# Designing a nanobody against a three-helix bundle protein

The target is a three-helix bundle dimerization domain-containing protein from an unclassified Diaminobutyricimonas, and the sequence may cover only one domain.

Target sequence: MNFDEEQVAVEHSIDRLAERFPTVARDRIAALVHQAHDEFAGRPVRDFIPVLVEHLVRDRLNADENAPATLIGVEPTDHG

Starting nanobody (VHH): EVQLVESGGGLVQAGGSLRLSCVASGITISTNIIAWYRQPPGNERDWVATIYRNIELYADSVKGRFTVSRDNAKNTLYLQMNSLEPEDTATYYCWDYNNAIWGQGTLVTVSS

Folding the sequences together gives this model.
Amino acid sequence: MNFDEEQVAVEHSIDRLAERFPTVARDRIAALVHQAHDEFAGRPVRDFIPVLVEHLVRDRLNADENAPATLIGVEPTDHG
Amino acid sequence: EVQLVESGGGLVQAGGSLRLSCVASGITISTNIIAWYRQPPGNERDWVATIYRNIELYADSVKGRFTVSRDNAKNTLYLQMNSLEPEDTATYYCWDYNNAIWGQGTLVTVSS
Repeated sequence: MNFDEEQVAVEHSIDRLAERFPTVARDRIAALVHQAHDEFAGRPVRDFIPVLVEHLVRDRLNADENAPATLIGVEPTDHG
Repeated sequence: EVQLVESGGGLVQAGGSLRLSCVASGITISTNIIAWYRQPPGNERDWVATIYRNIELYADSVKGRFTVSRDNAKNTLYLQMNSLEPEDTATYYCWDYNNAIWGQGTLVTVSS
């Protein structure tokens, strides 16, 4: 996977997470994704990295939702 | 010395099962990001599965058929391969992301 393909995969991860967590600001999701992704900089063999990053951020967001953290500005439509 | 050694490959009929092992020495795999890759004859290495803590990730081509797992007491990673297809024929490698180390590979041949 080259740099451009990896960046596209990361952006797609942000999109998927924003759809899954509509009550979380997209800027916060993007920040979490970029932060997690930066932890994996500097290594070869990276095909799984965007998939792992998305999973790590999803787990964090699920944990926040279960520990009723206040979510800013978005109606929780996923309760239906 | 950091080393990964794969084993368990062999010849198997389509529809059959194999379990591969990756034994680590010189590192502790329980905290590392460890992956399985495979290299079909004449092709590049393809990602198969990754395990990290309680997270298991799979390539779409193997989801539902392959399971990755870990035995921390034996410092060993496993790949359980079920419902094998001829397209699964490859040399299978384990990869330790944290140390950037490959194993030597173990050959799996799936006959029709």

The site combines a loop, target G42 to D47, with helical residues including F40, F48, V51, L52, H55 and L56. Numbering is sequential along each chain, with no antibody scheme.

All structures and binding changes here are computed, and none is measured. Each design mutates the parent sequence, the best nanobody so far, and is compared with it. Numbered positions always belong to the nanobody.

## Design 1

Q: In the nanobody, L57 lies against target V51, L52 and H55, while Y97 hydrogen-bonds to the F40 backbone and touches F40, R43, F48 and I49. What follows from L to F at position 57 and Y to L at position 97?

A: Predicted affinity falls sharply, so the parent sequence stays. The nanobody shifts, with F57 on target F48 and V51 and L97 on V45 and F48. Leucine probably fills the tyrosine's space poorly, though the bulkier F57 may contribute.

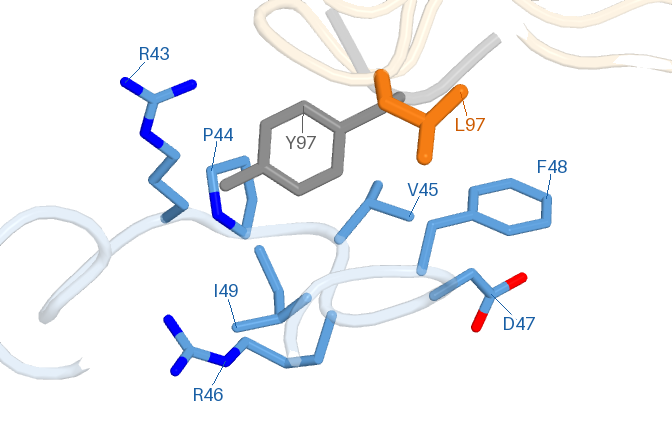
Y to L at position 97 beside target R43 to I49, with the old side chain gray, the new one orange and target residues blue. These views use one predicted model apiece and draw its polar contacts as dashes; the description keeps to bonds found in a majority of the models.

## Design 2

Q: Nanobody T31 and R53 have no steady contacts, while I55 meets target L52, H55 and L56. How do T to S at position 31, R to K at position 53 and I to V at position 55 fare?

A: They are predicted to weaken binding and are dropped. S31 and K53 remain unengaged, and V55 reaches only target H55. Losing the greasy contact with the leucines is the likeliest cause.

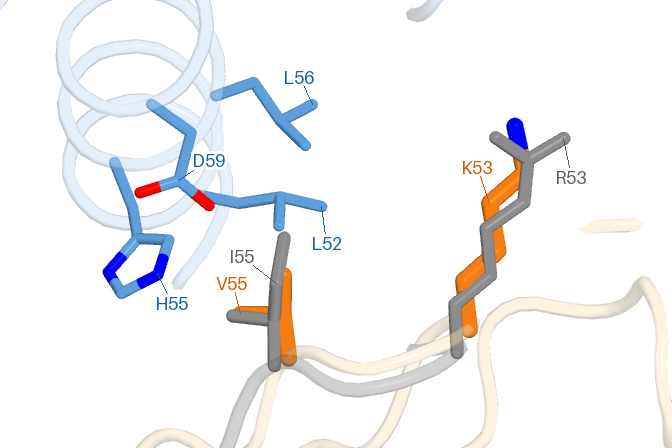
I to V at position 55 and R to K at position 53, with target L52, H55, L56 and D59.

## Design 3

Q: Nanobody I33 touches target F40 and F48, and W95 covers P44 and V45. What happens with I to L at position 33 and W to V at position 95?

A: A large predicted loss rules them out, and no reliable binding pose emerges. Valine may be too small to replace the broad indole ring against the loop, but neither mutation is tested alone.

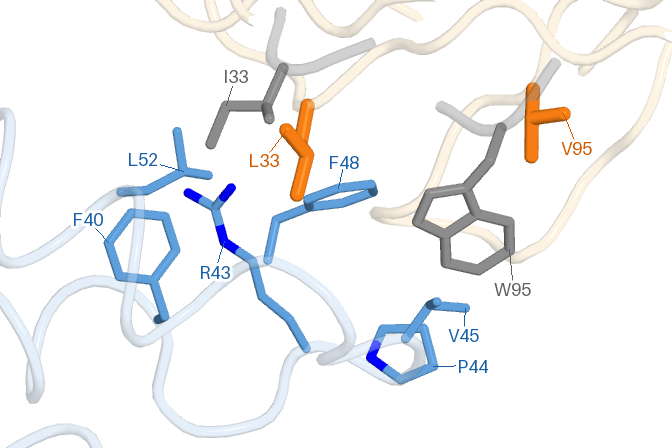
I to L at position 33 and W to V at position 95, near target F40, P44, V45 and F48.

## Design 4

Q: Nanobody I55 and L57 line the target helix around H55, Y97 lies by F40 and F48, and the N98 backbone hydrogen-bonds to R43. What about I to Y at position 55, L to T at position 57, Y to E at position 97 and N to A at position 98?

A: Predicted affinity falls steeply, and the parent sequence stands. The complex is too uncertain to read. Making several hydrophobic contacts more polar at once may be the problem.

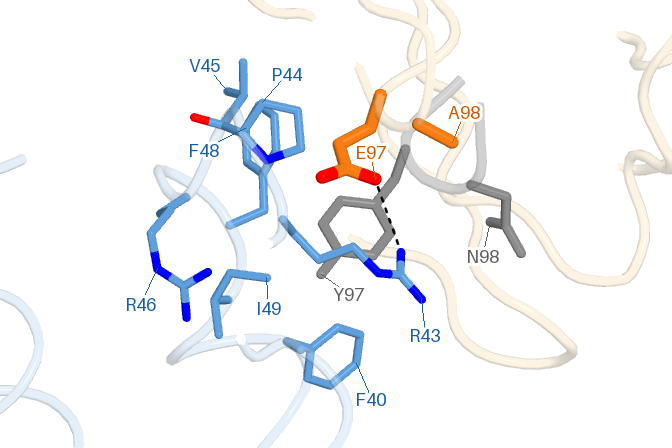
Y to E at position 97 and N to A at position 98, near target F40, R43 and F48.

## Design 5

Q: Nanobody Y52 rests on target L52, and N98 bonds through its backbone to R43. What comes of Y to L at position 52 and N to D at position 98?

A: The pair is predicted to weaken binding greatly and is discarded. Both new residues keep those contacts, and Y97 adds a backbone hydrogen bond to target R43. However, I55 loses target L52 and L56, and W95 loses P44. The tyrosine may help seat its neighbors.

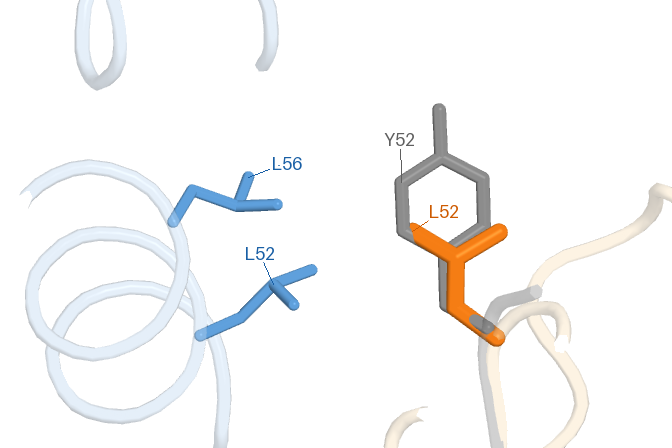
Y to L at position 52, with target L52 and L56.

## Design 6

Q: Nanobody T50 and Y97 touch target F48, while Y52 and I55 touch L52. What is the effect of T to L at position 50, Y to A at position 52, I to D at position 55 and Y to L at position 97?

A: The predicted loss is large, and none is kept. The model cannot place the nanobody with confidence. Removing two rings and putting a charge beside the target's leucines could all contribute.

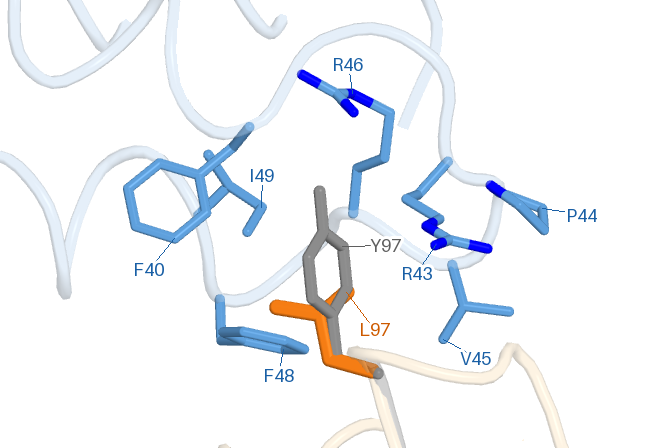
Y to L at position 97, overlaid on the parent sequence's pose near target F40, R43 and F48.

## Design 7

Q: Nanobody I33 meets target F40 and F48, L57 the helix around V51, and W95 the loop, while A100 grazes R43. How about I to F at position 33, L to I at position 57, W to V at position 95 and A to Y at position 100?

A: Predicted affinity falls a long way, leaving the parent sequence in place. No trustworthy pose remains. Crowding at position 33 and a gap at 95 are both plausible.

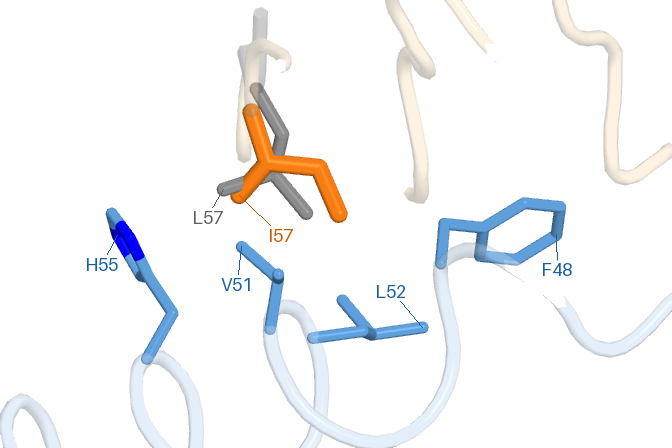
L to I at position 57, with target F48, V51, L52 and H55.

## Design 8

Q: Nanobody L57 touches target V51, L52 and H55, and Y97 combines ring contacts with a hydrogen bond to F40. What do L to V at position 57 and Y to F at position 97 do?

A: Predicted affinity rises, and this becomes the parent sequence. F97 keeps target F40, R43, F48 and I49 without the hydrogen bond, suggesting that the hydroxyl is dispensable. V57 keeps target V51 and H55, though both it and I55 lose L52. The contacts alone do not explain the gain.

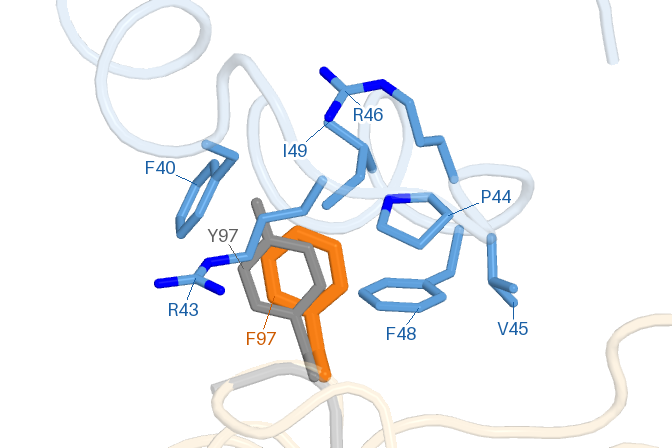
Y to F at position 97, near target F40, R43, F48 and I49.

## Design 9

Q: Nanobody I33 now touches target F40, F48 and L52, Y52 meets L52 and L56, R53 forms a salt bridge with D78, and F97 lies by F48. What follows from I to L at position 33, Y to N at position 52, R to G at position 53 and F to Y at position 97?

A: This set is predicted to weaken binding severely and is rejected. Its pose is uncertain. The starting nanobody accommodates Y97, so suspicion falls more on the other changes, including the lost ring and charge.

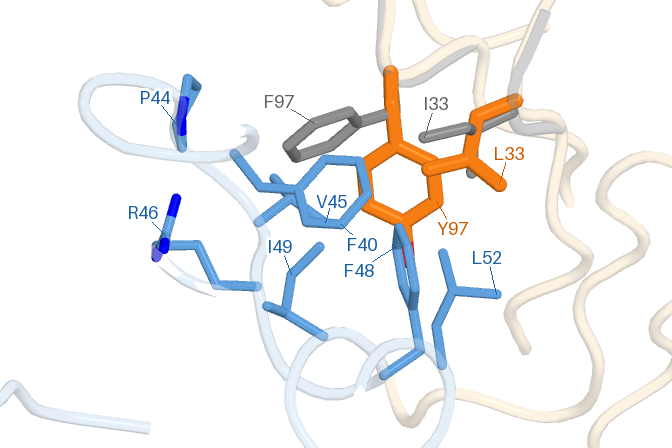
F to Y at position 97 and I to L at position 33, overlaid on the parent sequence's pose near target F40, F48 and L52.

## Design 10

Q: Nanobody I33 sits among target F40, F48 and L52, and V57 against V51 and H55. How do I to Y at position 33 and V to Q at position 57 turn out?

A: They bring a large predicted loss and go no further. With no dependable pose, the cause is unclear, but tyrosine may crowd the target's rings, and polar glutamine may suit V51 poorly.

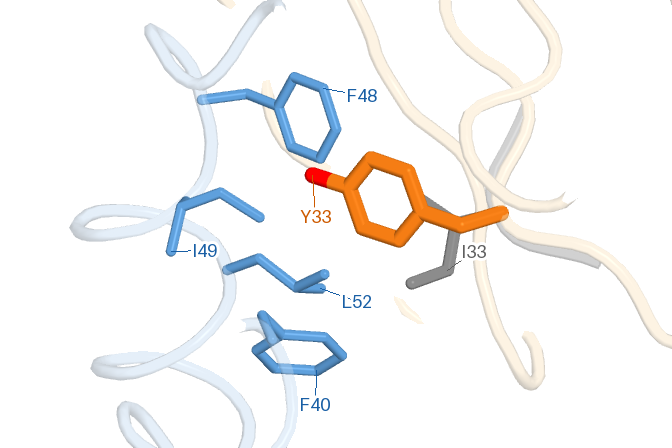
I to Y at position 33, overlaid on the parent sequence's pose with target F40, F48, I49 and L52.

## Design 11

Q: Nanobody T50 touches target F48, Y52 meets L52 and L56, R53 pairs with D78, and N54 brushes H79. What about T to Y at position 50, Y to E at position 52, R to Q at position 53 and N to T at position 54?

A: Predicted affinity falls heavily, and the parent sequence holds. The model finds no convincing arrangement. Bulk beside target F48, a charge facing leucines and a lost salt bridge are all possible causes.

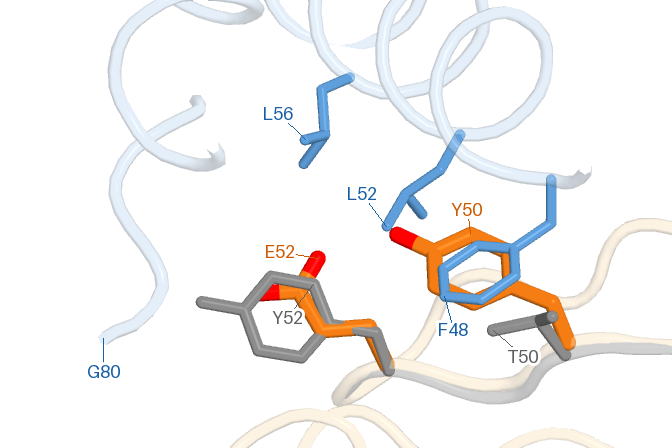
Y to E at position 52 and T to Y at position 50, overlaid on the parent sequence's pose near target F48, L52 and L56.

## Design 12

Q: Nanobody I33 contacts target F40, F48 and L52, while A100 only skims P44. What happens with I to V at position 33 and A to W at position 100?

A: The result is a predicted loss, so the pair is set aside. W100 reaches target R43 and P44, Y52 gains F40 and a hydrogen bond to E39, and I55 regains L52. V33, however, keeps only target F48. The added contacts may not make up for looser packing there.

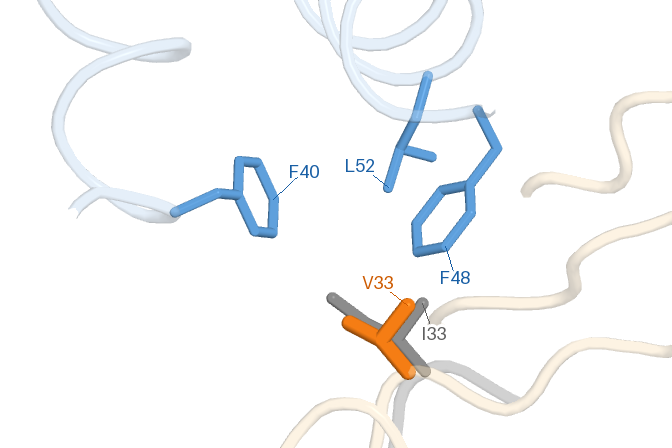
I to V at position 33, with target F40, F48 and L52.

## Design 13

Q: Nanobody Y52 spans target L52 and L56, and N98 lightly touches R43. What is the effect of Y to L at position 52 and N to S at position 98?

A: Predicted affinity falls sharply, and neither is retained. Position 52 keeps only target L52, while S98 still grazes R43. The pose moves, taking A35 and Y37 off target F48 and breaking Y37's hydrogen bond to D47. As in design 5, the tyrosine seems to support contacts beyond its own.

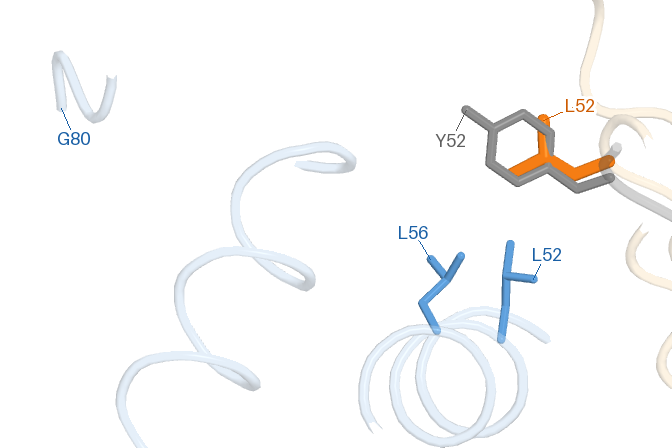
Y to L at position 52, with target L52, L56 and G80.

## Design 14

Q: Nanobody I33 meets target F40, F48 and L52, R53 pairs with D78, W95 covers P44 and V45, and A100 skims P44. How do I to L at position 33, R to N at position 53, W to A at position 95 and A to Y at position 100 fare?

A: They are predicted to weaken binding, so the parent sequence remains. L33 touches target R43 and F48, and Y100 rests on P44, but N53 and A95 have no steady partners. Among other shifts, Y37 loses target V45 and F97 loses F40. Y100 probably cannot replace the lost tryptophan and salt bridge.

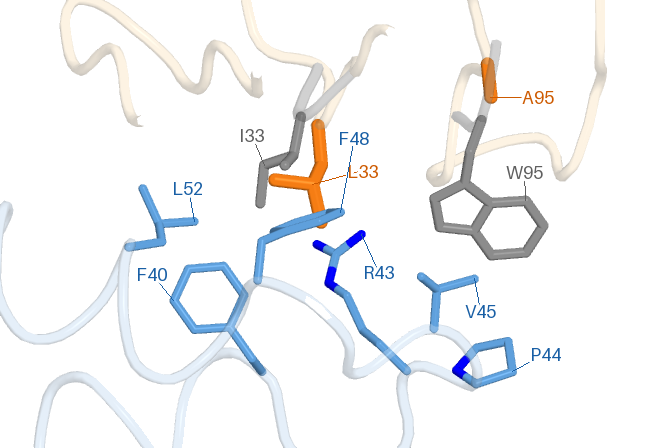
I to L at position 33 and W to A at position 95, near target F40, P44, V45 and F48.

## Design 15

Q: Nanobody I33 touches target F40, F48 and L52, T50 touches F48, and A100 skims P44. What comes of I to V at position 33, T to S at position 50 and A to V at position 100?

A: A predicted gain makes this the parent sequence. V33 and S50 keep their predecessors' partners, and V100 settles against target P44. Y52 gains target F40, while A35 loses F48. Better hydrophobic contact with the proline may help, and the contrast with design 12 suggests that V33's fit depends on the accompanying mutations.

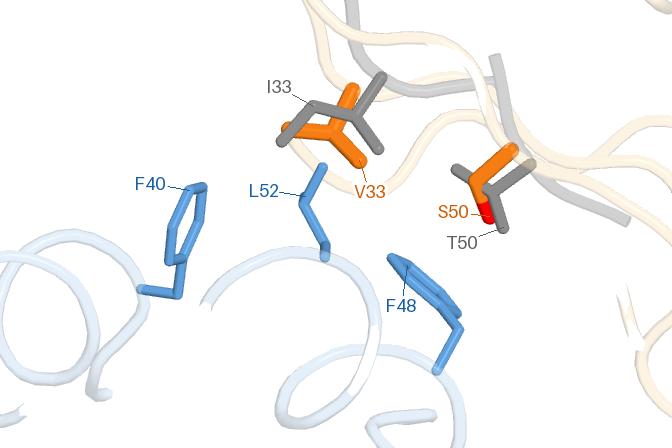
I to V at position 33 and T to S at position 50, with target F40, F48 and L52.

## Design 16

Q: Nanobody V33, Y52 and F97 all touch target F40, with V33 and F97 also on F48. What do V to D at position 33, Y to F at position 52 and F to Q at position 97 do?

A: Predicted affinity falls drastically, and the design is abandoned. No credible pose is found. Burying aspartate among hydrophobic residues is a likely cost, though the other mutations may add to it.

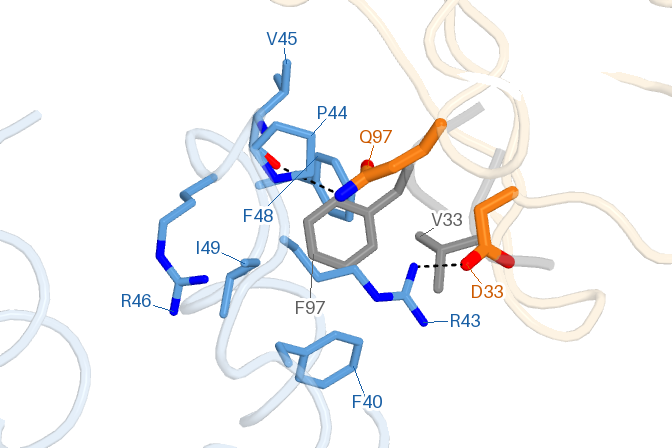
F to Q at position 97 and V to D at position 33, near target F40, R43 and F48.

## Design 17

Q: Nanobody I55 and V57 line the target helix from V51 to D59, F97 lies by F40 and F48, and the N98 backbone bonds to R43. What about I to V at position 55, V to L at position 57, F to H at position 97 and N to G at position 98?

A: The combination is predicted to weaken binding greatly and is not kept. The pose is unresolved. V55 may again be too short, and glycine could loosen CDR3.

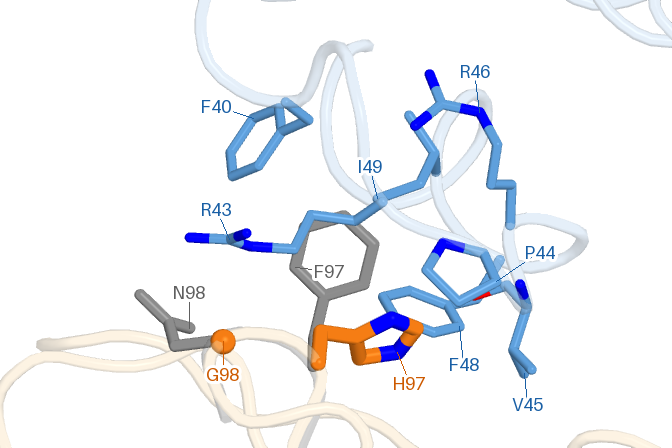
F to H at position 97 and N to G at position 98, overlaid on the parent sequence's pose near target F40, R43 and F48.

## Design 18

Q: Nanobody I34 has no steady contact, S50 touches target F48, F97 meets F40, R43, F48 and I49, and V100 rests on P44. What follows from I to M at position 34, S to T at position 50, F to D at position 97 and V to W at position 100?

A: Predicted affinity rises, giving a new parent sequence. D97 forms a salt bridge with target R43 and still touches F48, while W100 spreads over G42, R43 and P44. T50 keeps target F48, and M34 remains unengaged. Charge pairing and broader loop coverage plausibly outweigh the lost contacts with target F40, although no mutation is isolated.

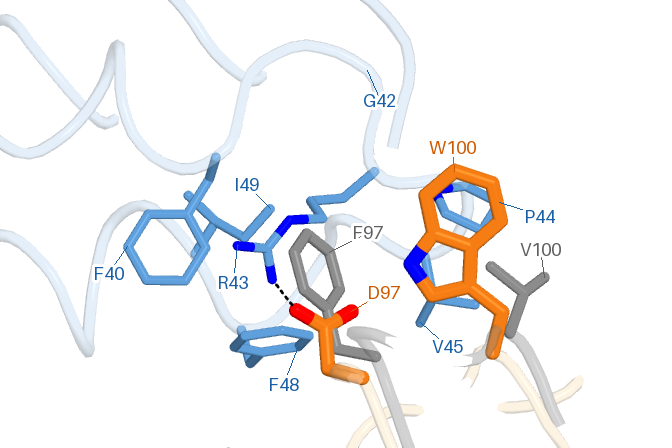
F to D at position 97 and V to W at position 100, near target G42, R43, P44 and F48.

## Design 19

Q: Nanobody T50 touches target F48, as does D97, which also pairs with R43. What happens with T to K at position 50 and D to W at position 97?

A: A large predicted loss leaves the parent sequence unchanged. The nanobody has no well-defined placement. Tryptophan cannot form the salt bridge, and lysine probably fits badly against target F48.

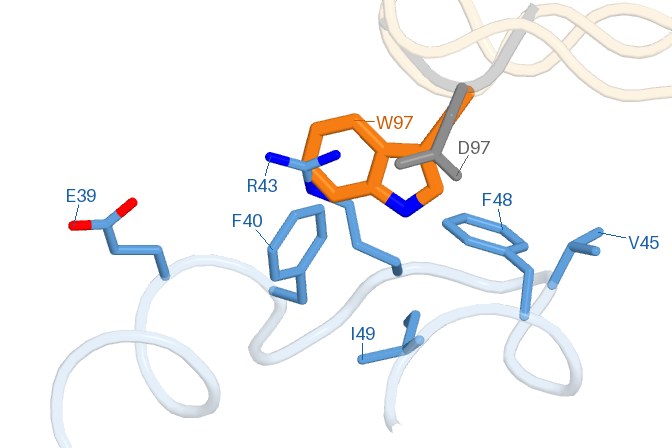
D to W at position 97, overlaid on the parent sequence's pose near target F40, R43 and F48.

## What the target wants

Design 18 is the best overall, with a confidently modelled interface and a large predicted gain over the start. It differs by I to V at position 33, I to M at position 34, L to V at position 57, Y to D at position 97 and A to W at position 100.

Final sequence: EVQLVESGGGLVQAGGSLRLSCVASGITISTNVMAWYRQPPGNERDWVATIYRNIEVYADSVKGRFTVSRDNAKNTLYLQMNSLEPEDTATYYCWDDNNWIWGQGTLVTVSS

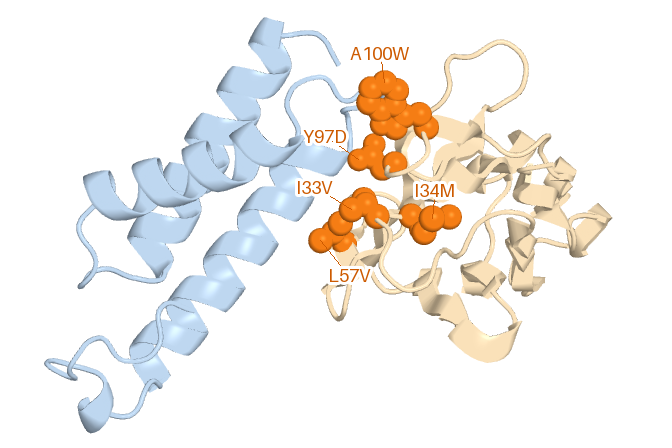
The final complex, with the target pale blue, the nanobody pale orange and side chains that differ from the start as orange spheres.

Around target F48, the predictions favor compact side chains: valine or isoleucine at position 33 and threonine or serine at 50, alongside framework W47. Along the helix from target V51 to L56, they favor nanobody Y52, I55 and V57.

On the target loop, they favor aromatic cover from nanobody Y37, W95, W100 and W102. Position 97 can use phenylalanine against the target's rings or, in the best design, aspartate paired with target R43. Its glutamate counterpart and W100 each also appear in a predicted loss, so context seems to matter.

Most mutations are tested only in combination. With that caution, the predictions argue against large rings or charges at positions 33 and 50, replacing Y52, shortening I55 and shrinking W95.